Design review: a minibinder against an Emticicia DUF4286 domain-containing protein

Target sequence: MFLFNITFNVESGIHQQWLKWMKTHFAPAVMQTNLPTRLTILKLLTEIDNGGSTFSFQFHFNTMEDFLNFDLNHKELLLERHNIFFRGKTVQFSTLLEEIETVAP

Starting binder sequence: SREERVYAIFEMLAEHNLARAKSLARASGRPVRALFAARFPSKGPPDRHVAFLRSRGFEVLEVERLDPDTVEIRGRIEVLP

Computed backbone of the complex, before any changes:
């Protein structure tokens, strides 16, 4: 199981418009590839003064092959569509981790 | 400065993204490796951005200009217990 997490910091003046776009266009388009098995969208409650609003998009992939297929064939095209409207309005950081063990309460 | 602000934002994003890796490292007592990609607004050479990431422990493997305003820096980071 692999966790691909894209975290965005979005300028405060447009964060509501950005989130609406992400939820109505970006996230559905990613999930329609049928490569991720789950998406969790988080808003970070701790923000820096001049950083705007921070949102984390966490995608789960069953295999590295599914992630590589998404990364090579879909991710950049989807992010290019985002940038038509939001170029220069976000700072982004993404990571890929392998989940080795889940411990439940 | 604008760069200092961008770097402070970046540290917050990285802290969030790597929190699970930190928990795993603590639980196992062993380092955890993560792959990363960072996208900076940058119109000129990204040398300061690369230097910033390296100073924070990121291993920089690739640098790619995606468009006149955006640079992507990719690599690995090892998260210690």

The site is mainly a face and an edge of the target's β-sheet. The binder's first helix lies across the face, over hydrophobic target residues Val91, Phe93 and Leu97 and polar Asn5, Thr7, Ser56 and Thr95. The binder's first strand pairs with the edge at target Gln92, Ser94 and Leu96, near a target helix carrying Lys75 and Glu76.

All structures here, and all gains, losses and ties, are computed estimates rather than measurements. Each round mutates the baseline, the best design so far.

1. Once I9V, H16F and R39E are made, the predicted interaction is severely undermined. On the binder's helix, Val9 keeps isoleucine's partners, but Phe16 cannot form histidine's hydrogen bond to target Ser56. On its strand, Glu39 gives up arginine's salt bridge to target Glu76 and its contact with Leu79. These polar losses plausibly contribute, and the baseline stays.

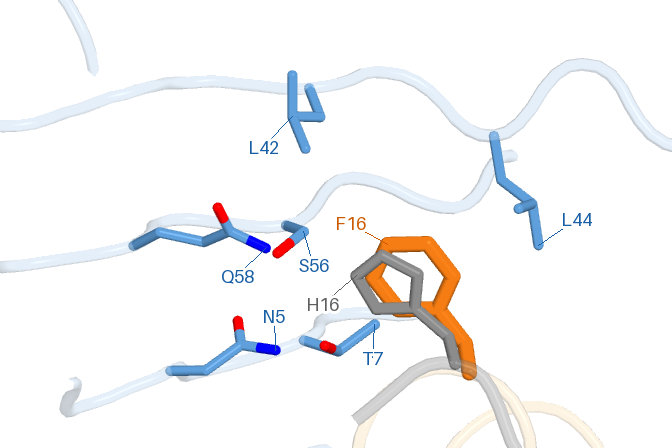
H16F near target Thr7, Leu44 and Ser56, with the old side chain gray, the new one orange and target residues blue. These views use one predicted model apiece and draw its polar contacts as dashes; some don't hold up in repeat predictions, and the text doesn't count them.

2. The F36G, F58K and E72H variant is predicted to bind far less tightly and is dropped. Binder Phe36 and Phe58, from the first strand and a loop, both rest against target Phe93, and neither replacement does. His72 removes a negative charge near target Glu76, apparently too little to offset the lost aromatic packing.

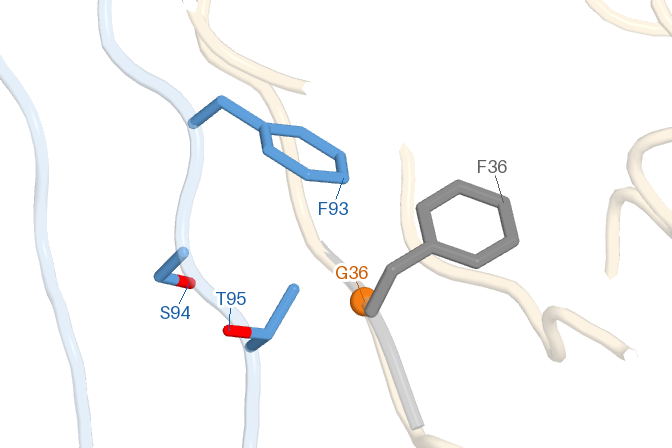
F36G beside target Phe93, Ser94 and Thr95.

3. The H16F and R39E mutant is classed as reducing predicted affinity and is set aside. The hydrogen bond to target Ser56 and the salt bridge to Glu76 disappear again. With binder Ile9 retained, the setback is smaller than in round 1, suggesting that valine adds a cost in that combination.

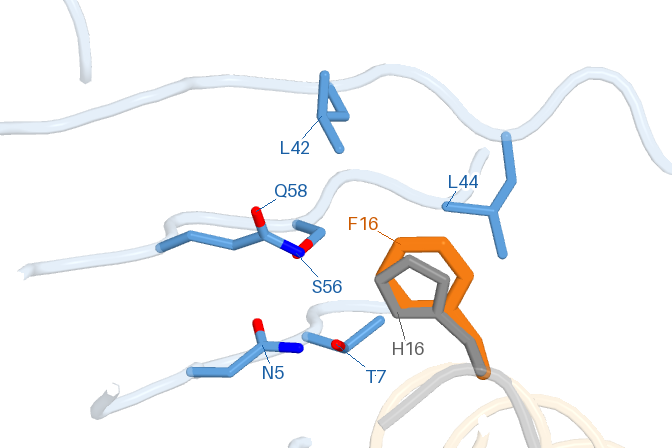
H16F among target Thr7, Leu44 and Ser56.

4. Once A37G and D67A are made, the modelled interaction is strengthened, and both enter the baseline. Binder Gly37 keeps alanine's backbone pairing with target Ser94, while position 67, on the second strand, only grazes target Arg87 before and after. The contacts do not explain the gain.

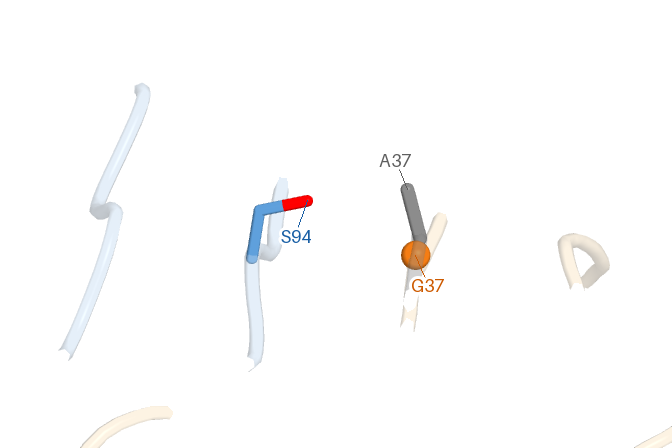
A37G opposite target Ser94.

5. Taken alone, F10L is expected to tighten binding, and it is carried forward. On the binder's helix, Phe10 touches target Val91 and Phe93, whereas Leu10 touches only Val91. Nearby, binder Met12 shifts from target Thr54 to Ile48. The smaller side chain may let the helix settle more comfortably.

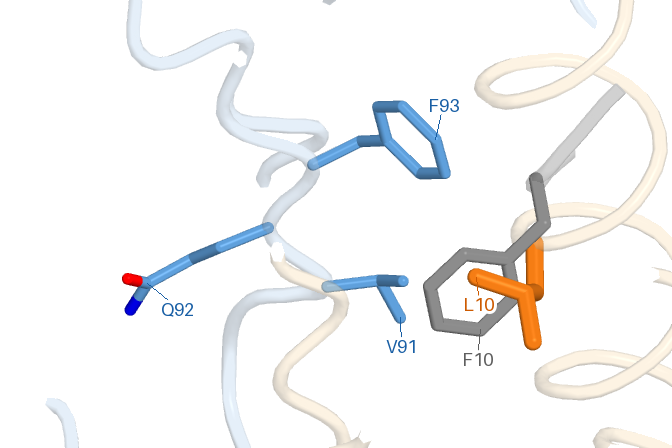
F10L near target Val91, Gln92 and Phe93.

6. The F36W mutant is classed as roughly neutral for predicted affinity and is not adopted. Tryptophan lies against target Phe93 as phenylalanine does, and the larger ring finds no new partner.

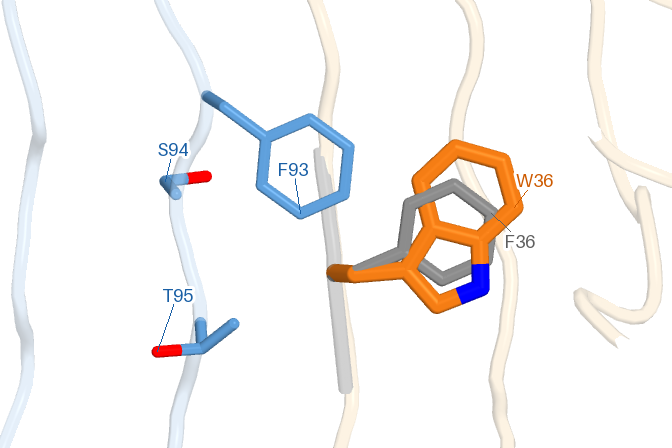
F36W beside target Phe93, Ser94 and Thr95.

7. Once A67D is made, the computed interaction is about as strong as before, so the baseline stays. The restored aspartate forms a salt bridge with target Arg87, which alanine scarcely reaches. Binder Asp69 loses its own bridge to that arginine, so the exchange may simply cancel out.

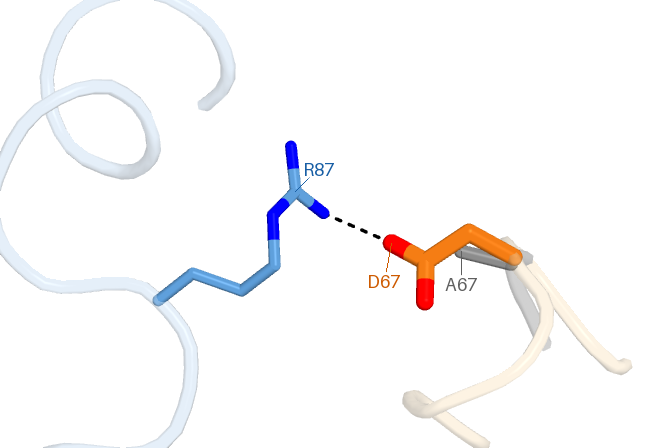
A67D next to target Arg87.

8. Taken together, F36W, S42L and A67D are predicted to tighten binding, and all join the baseline. Binder Trp36 stays on target Phe93, and Asp67 bridges to target Arg87. Binder loop position 42 makes no lasting target contact as serine or leucine. Along the helix, Met12 and Leu13 regain target Thr54 and Thr7, respectively. Since F36W and A67D are each neutral alone, the gain may come indirectly from S42L or from the combination.

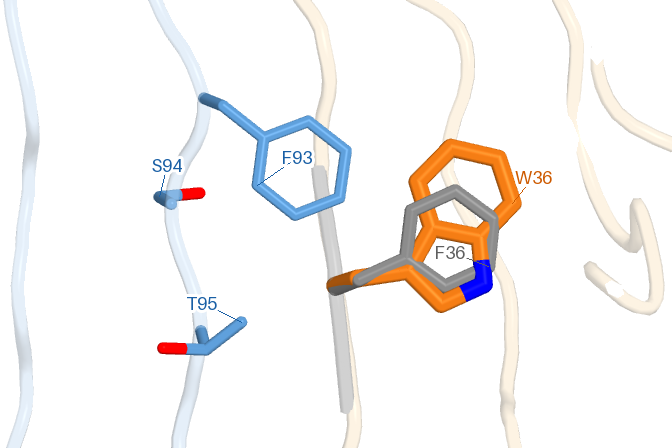
F36W with target Phe93, Ser94 and Thr95.

9. The R5N and A14Y mutant rates as about neutral for predicted affinity and is not kept. Binder Asn5 loses arginine's hydrogen bond to the backbone of target Asn50, but binder Arg2 picks one up, perhaps compensating. Tyr14 retains alanine's contact with target Phe93, suggesting room for bulk at this helix position.

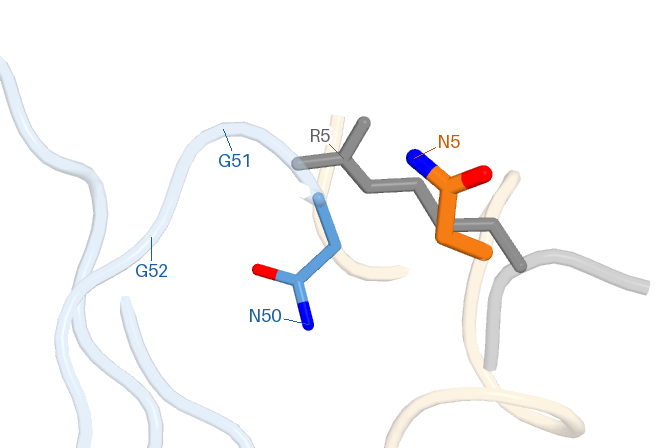
R5N by target Asn50, Gly51 and Gly52.

10. Once A34E and R39K are made, the predicted interaction is greatly weakened, and both are discarded. These strand positions keep their partners, including target Leu97 for Glu34 and Glu76 for Lys39, so their contacts do not explain the drop. A carboxylate beside leucine may be costly to desolvate, and the binder's helix also loses some packing.

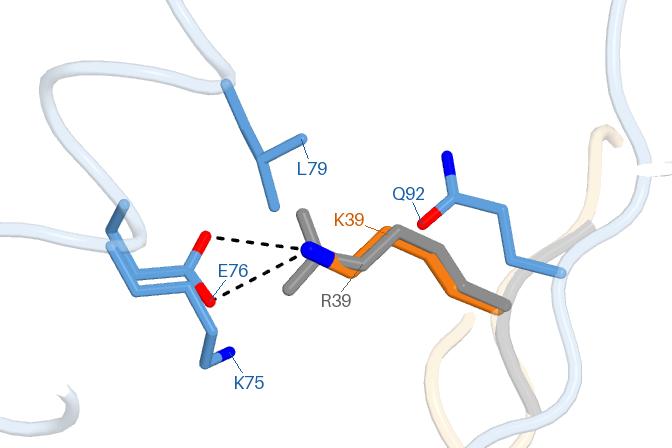
R39K near target Lys75, Glu76 and Gln92.

11. The L10F, A21T and D67P variant is expected to bind less tightly, leaving the baseline unchanged. Binder Phe10 only brushes target Val91, Thr21 loses alanine's contact with target Leu97, and Pro67 cannot bridge to target Arg87. Any of these could contribute, as could threonine's poor fit to helices or proline's to strands.

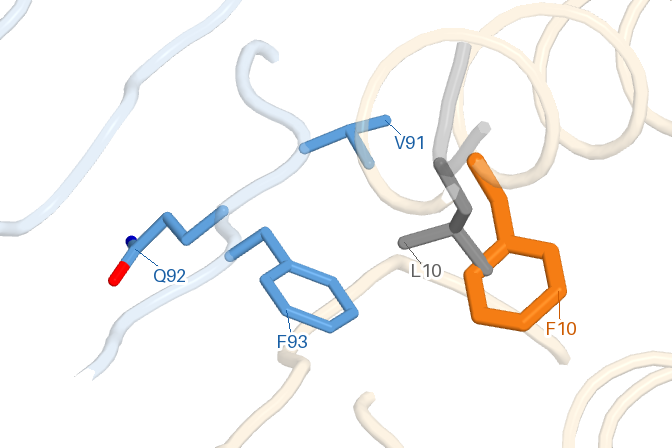
L10F near target Val91, Gln92 and Phe93.

12. The M12Q and N17L mutant is classed as lowering predicted affinity and is dropped. Binder Asn17 hydrogen-bonds to target Asn5, Thr7 and Thr95 and to the backbone of Phe93. Leucine still touches Phe93 and Thr95 but cannot supply those bonds. That loss probably matters, although Gln12 also gives up methionine's contact with target Thr54.

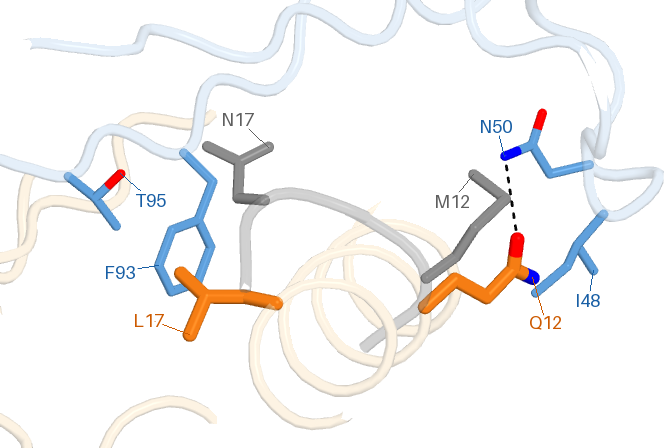
N17L and M12Q near target Ile48, Asn50, Phe93 and Thr95, with the old binder overlaid on the new pose.

13. Once M12Y, L35M and R39E are made, the modelled interaction is sharply undermined, and the baseline holds. Binder Tyr12 trades target Ile48 for Leu44. The strand's backbone pairing survives, but Met35 loses leucine's packing against target Leu96, and Glu39 loses the bridge to target Glu76. Every variant containing R39E fares worse, though none isolates it.

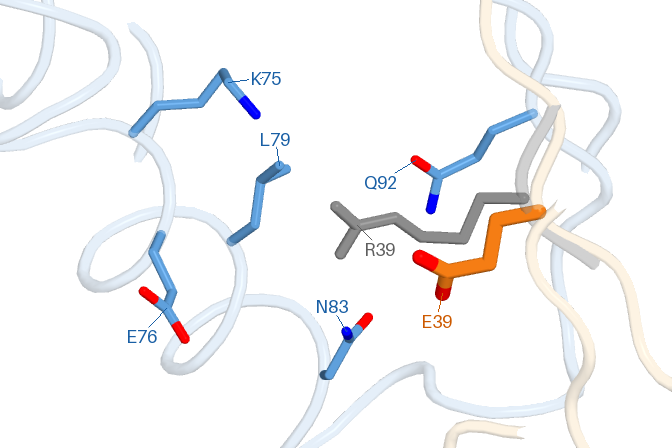
R39E near target Lys75, Glu76 and Gln92.

14. Taken alone, L13R is predicted to bind far less tightly and is rejected. Binder Leu13 sits centrally among target Thr7, Asn9, Val91, Gln92 and Phe93, and arginine keeps only Thr7 and Phe93. A long, charged side chain seems ill suited to this snug, partly hydrophobic spot.

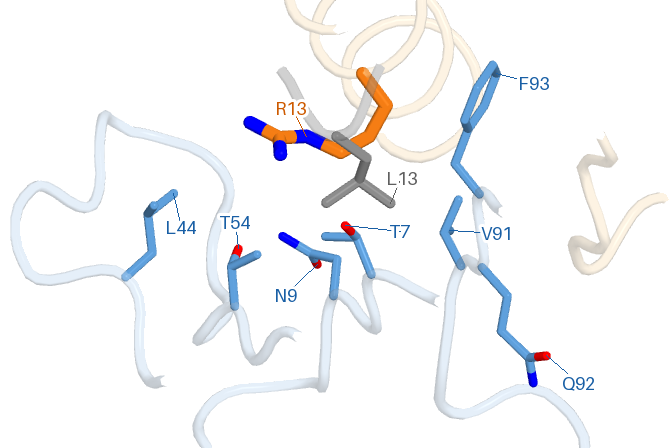
L13R among target Thr7, Asn9, Val91 and Phe93.

15. The L13F, F40M and F58V mutant rates as strongly reducing predicted affinity and is not retained. Binder Phe13 keeps most of leucine's partners, exchanging target Gln92 for Thr54. On the first strand, Met40 largely lets go of target Val91, while loop residue Val58 loses target Phe93. Crowding at position 13 and lost aromatic packing are both plausible causes.

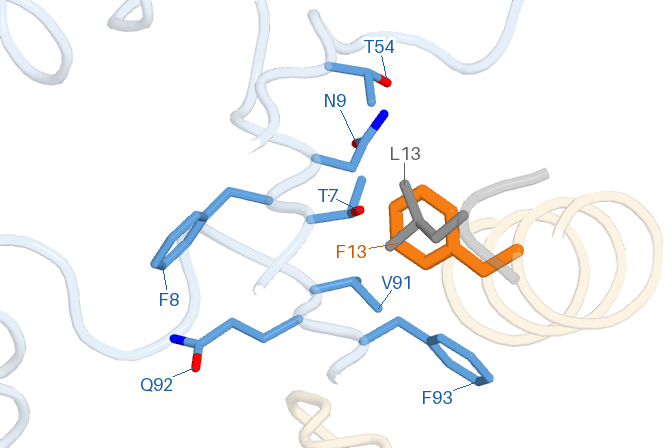
L13F among target Thr7, Thr54, Val91 and Phe93.

16. Once I9V, A14L and A21L are made, the predicted interaction is essentially preserved, and the baseline stays. Binder Val9 loses target Asn50 but holds Asn9 and Val91. The new helix leucines meet target Phe93 and Leu97 just as the alanines do, so the added bulk appears tolerated.

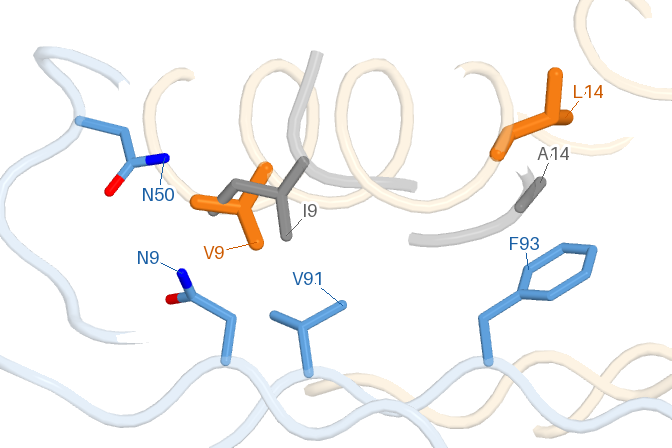
I9V and A14L near target Asn9, Asn50, Val91 and Phe93.

17. On its own, I9H is expected to weaken binding and is not adopted. Histidine keeps isoleucine's partners, adds target Gly51 and hydrogen-bonds to target Asn9. However, binder Arg5 loses its hydrogen bond to target Asn50, and Leu10 leaves target Val91. The new bond may not repay the cost of seating a polar ring there.

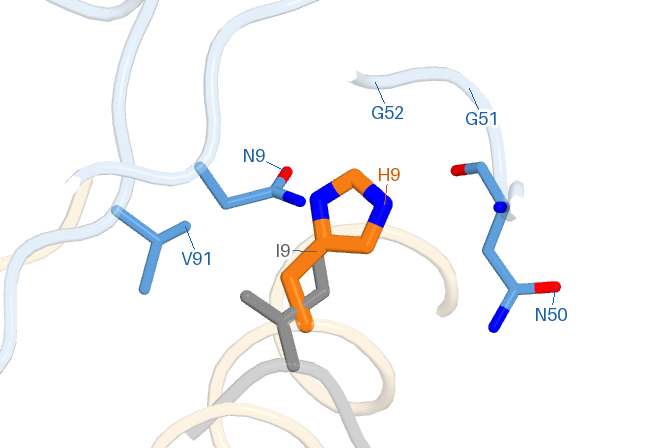
I9H near target Asn9, Asn50, Gly51 and Val91.

The best design comes from round 8 and is predicted to bind far better than the start, with a confidently modelled interface. It carries F10L, F36W, A37G and S42L, with position 67 back at aspartate.

Final binder sequence: SREERVYAILEMLAEHNLARAKSLARASGRPVRALWGARFPLKGPPDRHVAFLRSRGFEVLEVERLDPDTVEIRGRIEVLP

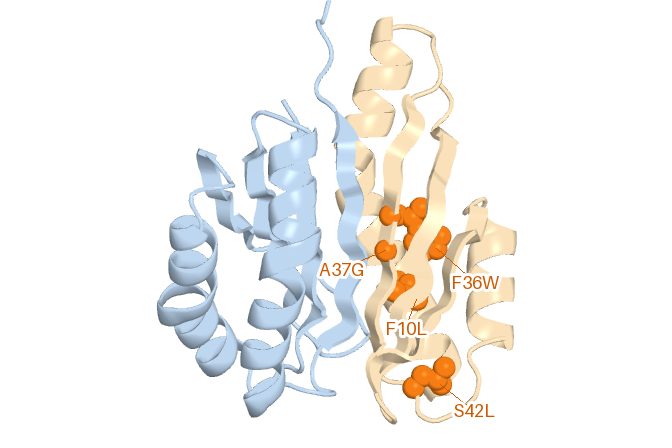
The final complex, with the target pale blue, the binder pale orange and side chains that differ from the start as orange spheres.

On the binder's helix, the predictions favor aliphatic side chains around target Val91: Ile9, Leu10 and especially Leu13, each supported by a single mutation. Combined mutations suggest keeping hydrogen-bonding His16 and Asn17 over the polar part of the sheet. Binder position 14 appears to accept larger residues.

Along the sheet edge, they favor a paired binder strand with Leu35, Gly37 and an Arg39 that reaches target Glu76, plus aromatics at binder positions 36 and 58 around target Phe93, although this evidence comes mostly from grouped mutations. They disfavor arginine at binder position 13, histidine at 9, and combinations that put glutamate at 34 or 39 or strip away the aromatic packing.